A binder for this site has to cover a largely helical surface on which acidic and neutral polar side chains are mixed with small hydrophobic patches. Burying polar groups costs them their water, and the interface has to pay that back. The target is an OmpA-like domain-containing protein from Mycobacterium heckeshornense, and the binder is an antibody Fv.

Target sequence: MPLPTTHVFHHPFQPHPRGHRTLKQGGLIHREHPTHITVNGYSDNTGDDAVNVSLSDNRANSVADFLIAKGVTGDRITAKGMGAANPVAGNDTPEGRARNRRVEIVVS

Starting Fv: VH: DVQLQESGPGLVKPSQSLSLTCSVTGYSITGSGRWNWIRQFPGNKLEWMGYINYQGNILYNPSLKNRVSITRDTSKNQFFLKLNSVTAEDTARYYCTRSIAALDYWGQGTLVTVSA VL: DIVMTQSQKFMSTSVGDRVSITCKASQNVENYLAWYQQKPGQSPKLLIYSVSSRYTGVPDRFTGSGSGTDFTLTINNMKSEDLADYFCQQNVDGLVTFGAGTKLELK

A model of the two together, with the target as the first chain:
């Protein structure tokens, strides 16, 4: 069973040649048969918790829409907003908050 | 194919509560997406009221805070709207919808009139 | 509260015309912008999501454009079945607001 592979995209996610290339090179867009793709959106810890879940869900769904547009079947994708969960940097600096505002794509 | 159908009383008296049900077929409300309530006033203005998402997380329109409640029954594949303390200004056509990137499935809407 | 402004409430047009409907957001909504069509007696229908992506079954004469705060829905080669109300909508932070709508009418 292959190990999960994680790709990170910082908010805002925009369709971009570099982002498209990274997803293609990581096999996410490839038409090989299929692994499961989990798209987790994250926020920083500022603001209301319910709004942060919704904001991060928007980020995850934008990436899912991009993957579907590039040929991933929708039944391979689970997109979730995780709110301020699992910070990768401290939330007490602007730089740390920017790093936490991200999307992780986990291939399993 | 996904279908949403609103049901509930069409006439509600002022100061009482409006309660509506959205019955969903062809897709599980726990599968993905946000399950929204949207109303359309006379004059066609659209107002989003809130959602409950596939995980059970809720977000409300702040302008309706303290009056709106959205819940679900996953075993029946239904979600619900309750709006308290209604006035004539709450007269509208009420839609239930699904959204992922945008509002891609809409019910037919049900007219609710608030009148003495 | 993000206000979505459609400055033209009505637009007179003819079959075959190119029609542009504008929408302005009171602040940056990034790419979280959608357009809906509503015909009399019907529910709104999704046309465009993420600024410029056509929803399934939407004819290619419908195009969306813009960024940030300024957005346009363009109908090339207007057809009689395109007479409807058109609404823009944003959800950049999950809270949803709509424009007041633009009604297309025949000249």
């Amino acid at each position: 069973m292959p190990l999960p592979t994680t790709h990170v995209f910082h908010h805002p996610f925009q369709p971009h040649p570099r982002g498209h290339r990274t997803l293609k090179q990581g096999g996410l867009i490839h038409r090989e048969h299929p692994t499961h793709i989990t798209v987790n959106g994250y926020s920083d810890n500022t603001g209301d918790d319910a709004v942060n879940v919704s904001l991060s869900d928007n980020r995850a769904n934008s990436v899912a829409d991009f993957l579907i547009a590039k040929g991933v079947t929708g039944d391979r994708i689970t997109a979730k907003g995780m709110g301020a969960a699992n910070p990768v940097a401290g939330n007490d600096t602007p730089e740390g908050r920017a790093r936490n505002r991200r999307v992780e794509i986990v291939v399993s | 194919d996904v279908q949403l159908q609103e049901s509930g009383p069409g006439l509600v008296k002022p100061s009482q509560s409006l309660s509506l049900t959205c019955s969903v077929t062809g897709y599980s409300i726990t599968g993905s997406g946000r399950w929204n309530w949207i109303r359309q006033f006379p004059g066609n203005k659209l107002e989003w009221m809130g959602y409950i998402n596939y995980q059970g997380n809720i977000l409300y329109n702040p302008s309706l805070k303290n009056r709106v409640s959205i819940t679900r029954d996953t075993s029946k594949n239904q979600f619900f709207l309750k709006l308290n303390s209604v006035t004539a200004e709450d007269t509208a056509r009420y839609y239930c919808t699904r959204s992922i990137a945008a509002l891609d499935y809409w019910g037919q809407g049900t007219l609710v009139t608030v009148s003495a | 509260d993000i206000v979505m402004t459609q400055s033209q409430k009505f637009m007179s047009t003819s079959v075959g015309d190119r029609v542009s409907i504008t929408c302005k957001a009171s602040q940056n909504v990034e790419n979280y912008l959608a357009w809906y069509q509503q015909k009399p007696g019907q529910s709104p229908k999704l046309l465009i999501y993420s600024v410029s992506s056509r929803y399934t079954g939407v004819p290619d004469r419908f195009t969306g454009s813009g960024s940030g705060t300024d957005f346009t829905l363009t109908i090339n080669n207007m057809k009689s079945e395109d007479l409807a109300d058109y609404f823009c909508q944003q959800n950049v932070d999950g809270l949803v607001t709509f424009g007041a709508g633009t009604k297309l009418e025949l000249k």

Every structure and every effect on binding described here is computed, not measured. Binder residues are marked HC or LC for the heavy or light chain, and numbering runs sequentially along each chain, not by an antibody scheme. Each design is made from the best one so far, called the reference.

The first design carries the framework edit LC Y49R. The starting Fv cannot be placed reliably on the target, so the tyrosine's contacts are unknown. The predicted interaction benefits greatly, and this becomes the reference. The arginine forms a salt bridge with target D65, which probably gives the Fv an anchor that a neutral ring cannot.

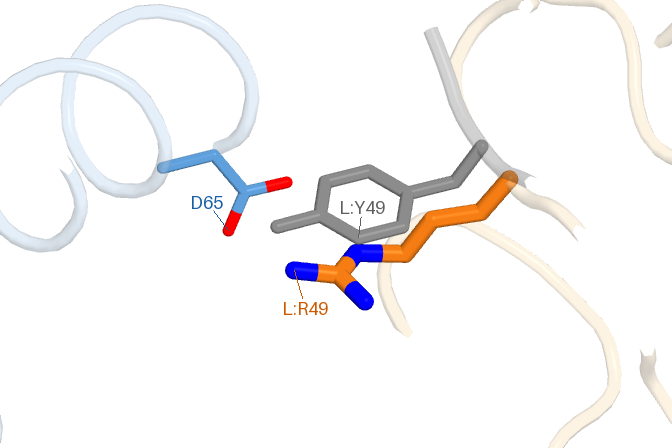
LC Y49R beside target D65, with the old side chain gray, the new one orange and the target blue. The close-ups each come from a single predicted structure, whose polar contacts are dashed; the text counts only contacts that most of the models share.

LC V92S changes a CDR-L3 residue whose backbone hydrogen-bonds to target N58. With this edit, modelled binding comes out stronger, and the serine is kept. It only grazes target L55 and N58, but LC N91 now hydrogen-bonds to target N58, the HC I100 backbone bonds to target N61, and HC Y51 rests on target S54. Meanwhile LC Y32 loses its bond to target S62, and LC D93 its packing against target L55. The gain seems to come from a resettling of the interface.

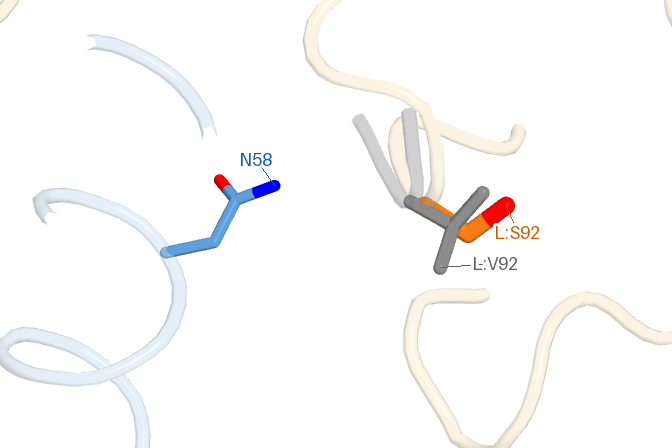
LC V92S with target N58.

In CDR-H2, HC Y54W comes together with HC Q55T. The tyrosine hydrogen-bonds to target D57 and the G81 backbone and lies against K80, while the glutamine brushes target K80 and G81. This variant is predicted to bind more loosely, and is dropped. The tryptophan keeps only the K80 contact, the threonine has no steady partner, and LC E30 loses a hydrogen bond to target H11. Either edit could be responsible.

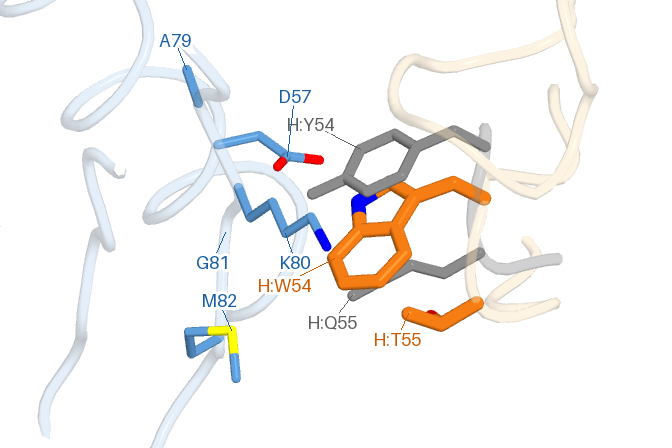
HC Y54W and HC Q55T near target D57, K80 and G81.

HC N53D alters the neighbouring asparagine, which also hydrogen-bonds to target D57. Its computed affinity, set against the reference, comes out far behind. The aspartate merely skims target V53, and nearby packing on target V51, S54 and K80 is lost. The shape hardly changes, so the likely cause is the exchange of a hydrogen-bond donor for a carboxylate that faces another.

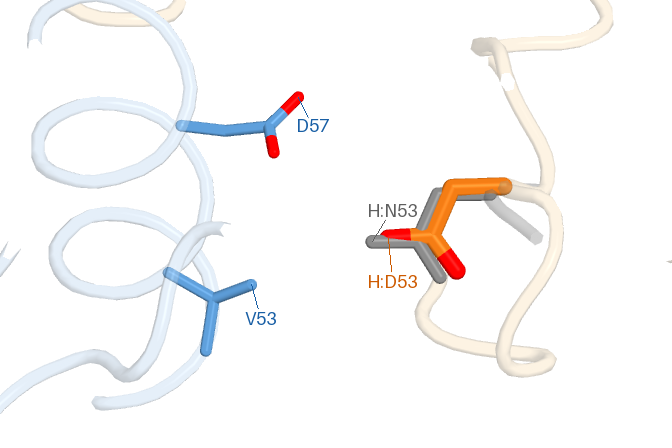
HC N53D with target V53 and D57.

LC D93Y replaces a CDR-L3 aspartate in marginal contact with target V51 and L55. The modelled interaction suffers. The tyrosine does settle against L55, but the bond from LC N91 to target N58 goes, as does heavy-chain packing on target V51 and S54. Making room for the ring apparently costs more than it returns.

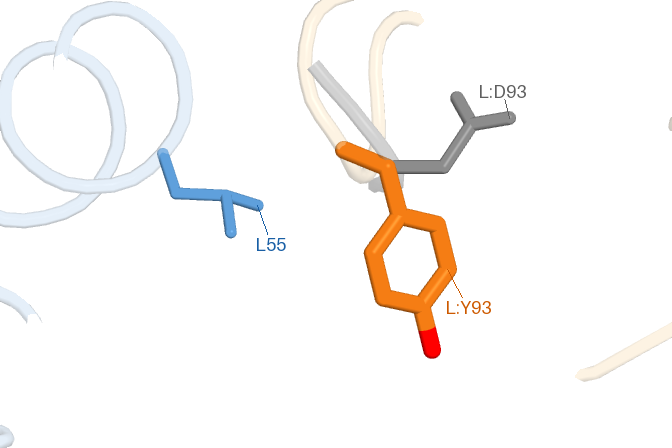
LC D93Y with target L55.

HC Y54E returns to the tyrosine that engages target D57, K80 and G81. With this edit, predicted binding comes out about equal to the reference, which stays in place. The glutamate sits close to the like charge of D57, yet HC R34 gains packing on that aspartate and HC Q55 bonds to the target G81 backbone. These gains may offset the repulsion, and the tyrosine's own contacts look dispensable.

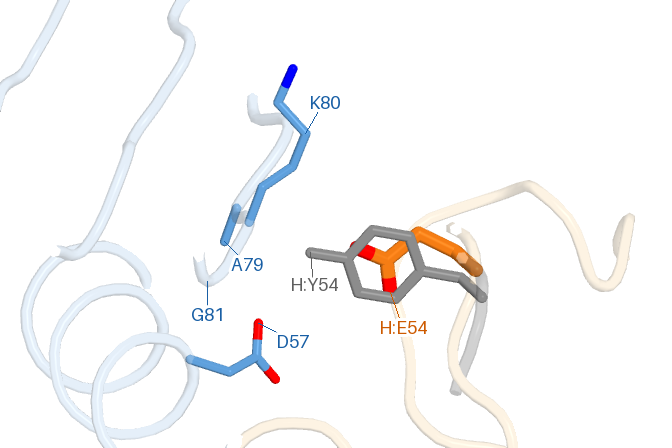
HC Y54E among target D57, A79, K80 and G81.

The next design pairs LC Y32D with LC R49G. The CDR-L1 tyrosine lies against target N58, and the arginine makes the salt bridge to target D65. The Fv is now expected to bind far more loosely, and has no dependable placement. Losing the salt bridge is a plausible cause, given the first design, but its share cannot be separated from that of the ring.

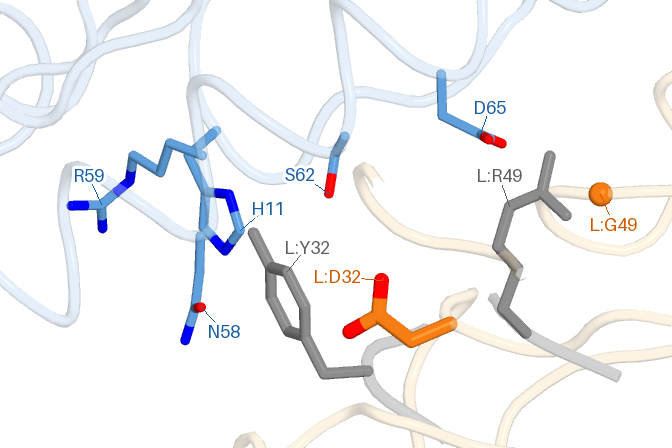
LC Y32D and LC R49G with target N58, R59, S62 and D65.

LC N31R and LC Y32K put positive charges where the asparagine lightly touches target S62 and the tyrosine covers target N58. Predicted affinity falls far behind the reference. No trustworthy pose emerges, so contacts cannot explain the result. Adding positive charge near a helix with acidic residues is evidently not enough in itself.

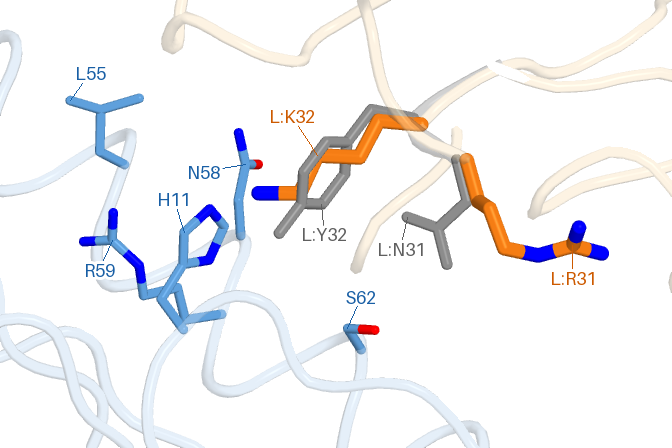
LC N31R and LC Y32K, laid onto the reference pose, near target L55, N58, R59 and S62.

HC N53L and HC L59Y change the asparagine bonded to target D57 and a leucine that sits on target A50 and V51. The computed interaction suffers badly. The new leucine meets target V53, while HC N57 loses its contact there, and the new tyrosine retains A50 but not V51. Losing the bond to D57 would fit the HC N53D result, though the bulkier ring may also contribute.

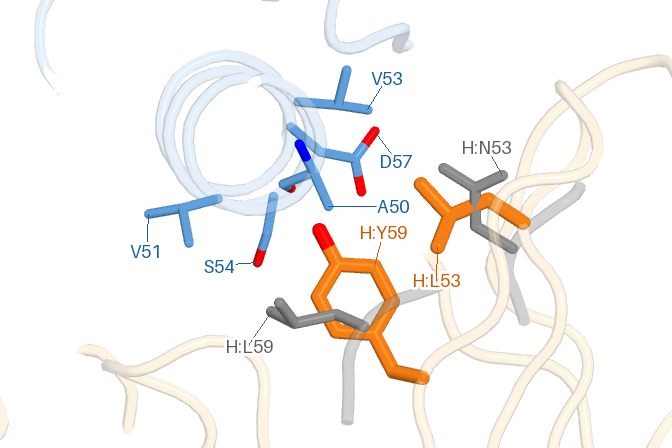
HC N53L and HC L59Y with target A50, V51, V53 and D57.

LC Y32N is a single edit to the tyrosine lying against target N58. With it, modelled binding comes out much weaker than for the reference. The asparagine scarcely reaches N58, LC N91 loses its bond to the same residue, and HC Y51 no longer packs against target S54. A short amide seems unable to fill the space that the ring occupies.

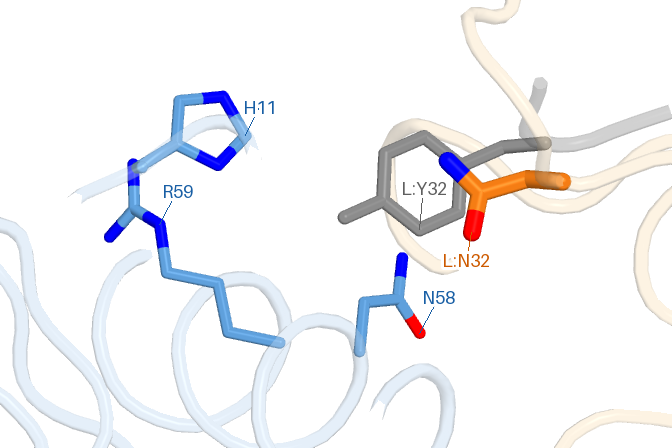
LC Y32N with target H11, N58 and R59.

HC L59A with LC Y32W shrinks the leucine on target A50 and V51 and enlarges the ring on target N58. This Fv is predicted to hold the target far more loosely. Its position is too uncertain to read contacts from, so lost hydrophobic packing and crowding by the indole both remain possible.

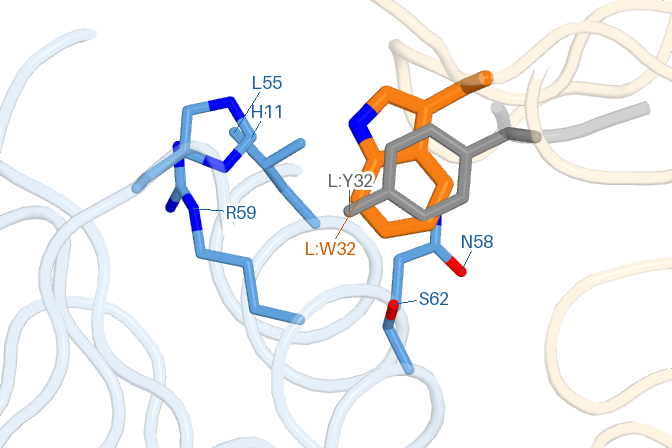
LC Y32W among target L55, N58, R59 and S62.

LC Y32E, on its own, puts glutamate in place of the ring that covers target N58. Its computed affinity comes out behind the reference, though by less than with asparagine. The glutamate still packs against N58, but the bond from LC N91 is again missing. Its longer side chain probably replaces part of the tyrosine's packing.

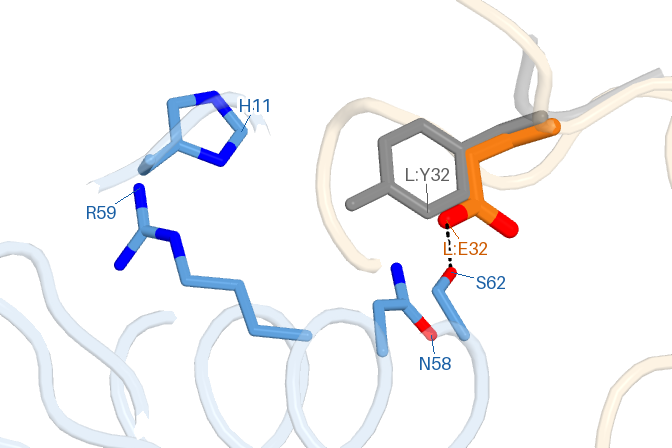
LC Y32E with target H11, N58, R59 and S62.

LC E30Y and LC S53L change a CDR-L1 glutamate hydrogen-bonded to target H11 and a CDR-L2 serine with no lasting contact. The predicted interaction benefits, and both edits pass into the reference. The tyrosine lies on target loop residues P12 and Q14, and the leucine on target D65 and I68. HC R34 and HC A101 gain packing on target D57 and N61 respectively, and LC N31 bonds to target S62, although HC Y51 loses a bond to target S54 and HC Y54 leaves target K80. Broader packing is the likely benefit, but neither edit can be credited alone.

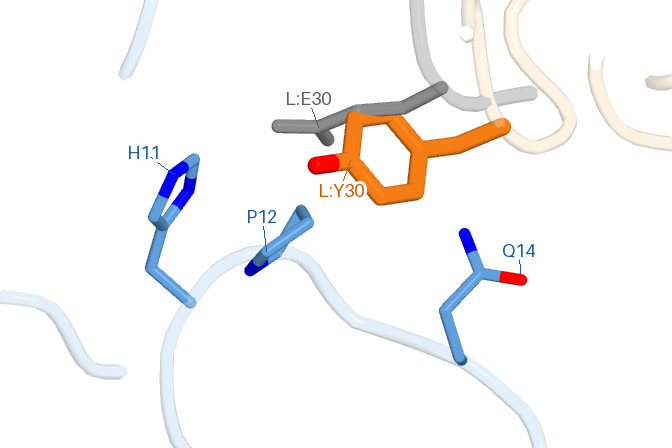
LC E30Y with target H11, P12 and Q14.

LC S50N and LC G94L enlarge two small residues. The serine hydrogen-bonds to and nestles against target D65, and the glycine backbone bonds to target S54. With these edits, modelled binding comes out much weaker than for the new reference, and no reliable pose remains. One or both positions may lack room, or CDR-L3 may need the backbone freedom of glycine.

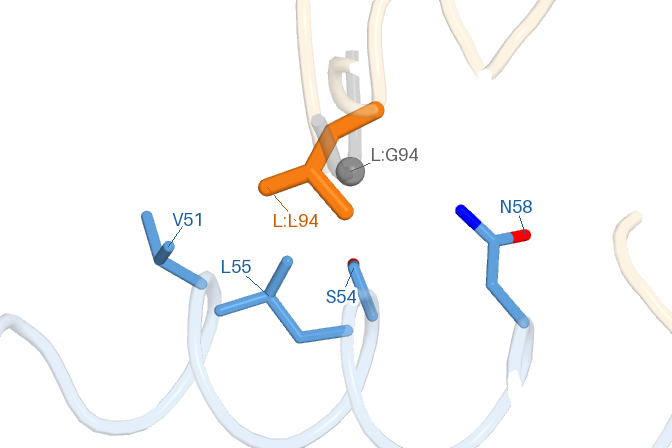
LC G94L among target V51, S54, L55 and N58.

HC S32W and HC A102S, in CDR-H1 and CDR-H3, replace residues that make no consistent contact with the target. The variant is expected to bind more loosely, and is not kept. The tryptophan packs against target A79 and bonds to its backbone, while the new serine finds no partner. HC R34, however, loses its packing on target D57 and its bond to the target S54 backbone, which may outweigh the added contact.

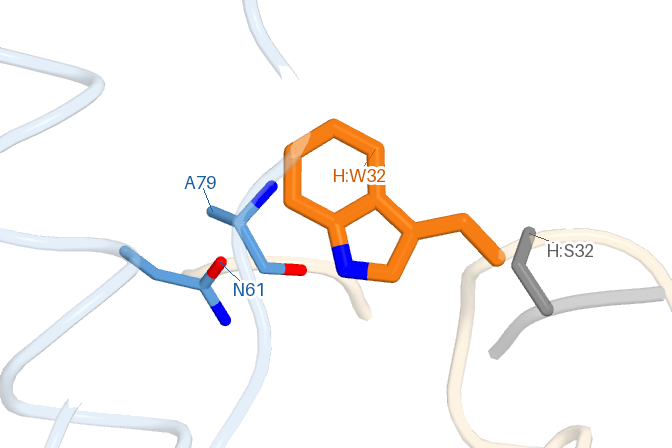
HC S32W with target N61 and A79.

The best design overall carries LC E30Y, LC Y49R, LC S53L and LC V92S. It has a confidently modelled interface and is predicted to bind far better than the starting Fv.

Final Fv: VH: DVQLQESGPGLVKPSQSLSLTCSVTGYSITGSGRWNWIRQFPGNKLEWMGYINYQGNILYNPSLKNRVSITRDTSKNQFFLKLNSVTAEDTARYYCTRSIAALDYWGQGTLVTVSA VL: DIVMTQSQKFMSTSVGDRVSITCKASQNVYNYLAWYQQKPGQSPKLLIRSVSLRYTGVPDRFTGSGSGTDFTLTINNMKSEDLADYFCQQNSDGLVTFGAGTKLELK

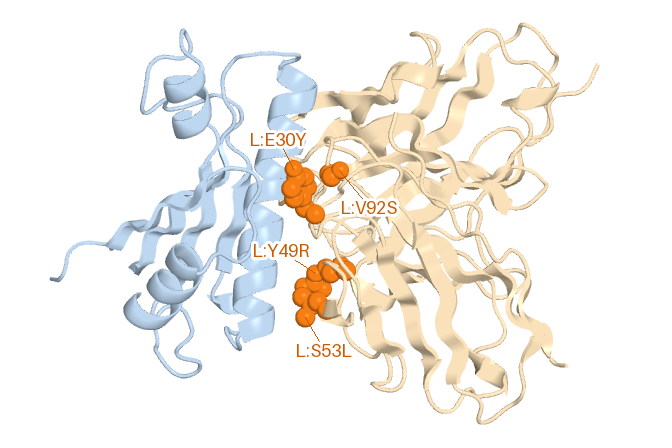
The whole final complex, with the target pale blue, the binder pale orange and the side chains that differ from the start as orange spheres.

The predictions favor a binder that gives the target's polar helix complementary partners. Target D65 takes an arginine at LC 49 and a small hydroxyl at LC 50. Target D57 pairs with HC R34, which also bonds to target S54 and N58, and nearby HC 53 does best as asparagine. Target N58 is served by LC N91 and by tyrosine at LC 32, which no tested replacement matches. Serine is preferred to valine at LC 92, and the backbones of LC G94 and HC I100 bond to target S54 and N61.

Around that polar centre, the favored design has hydrophobic or aromatic packing: HC L59 on target A50 and V51, LC L53 on target I68, and LC Y30 on target P12 and Q14. The models argue against an acid at HC 53, a short side chain at LC 32, and added bulk that wins a local contact while disturbing the hydrogen bonds around target S54 and N58.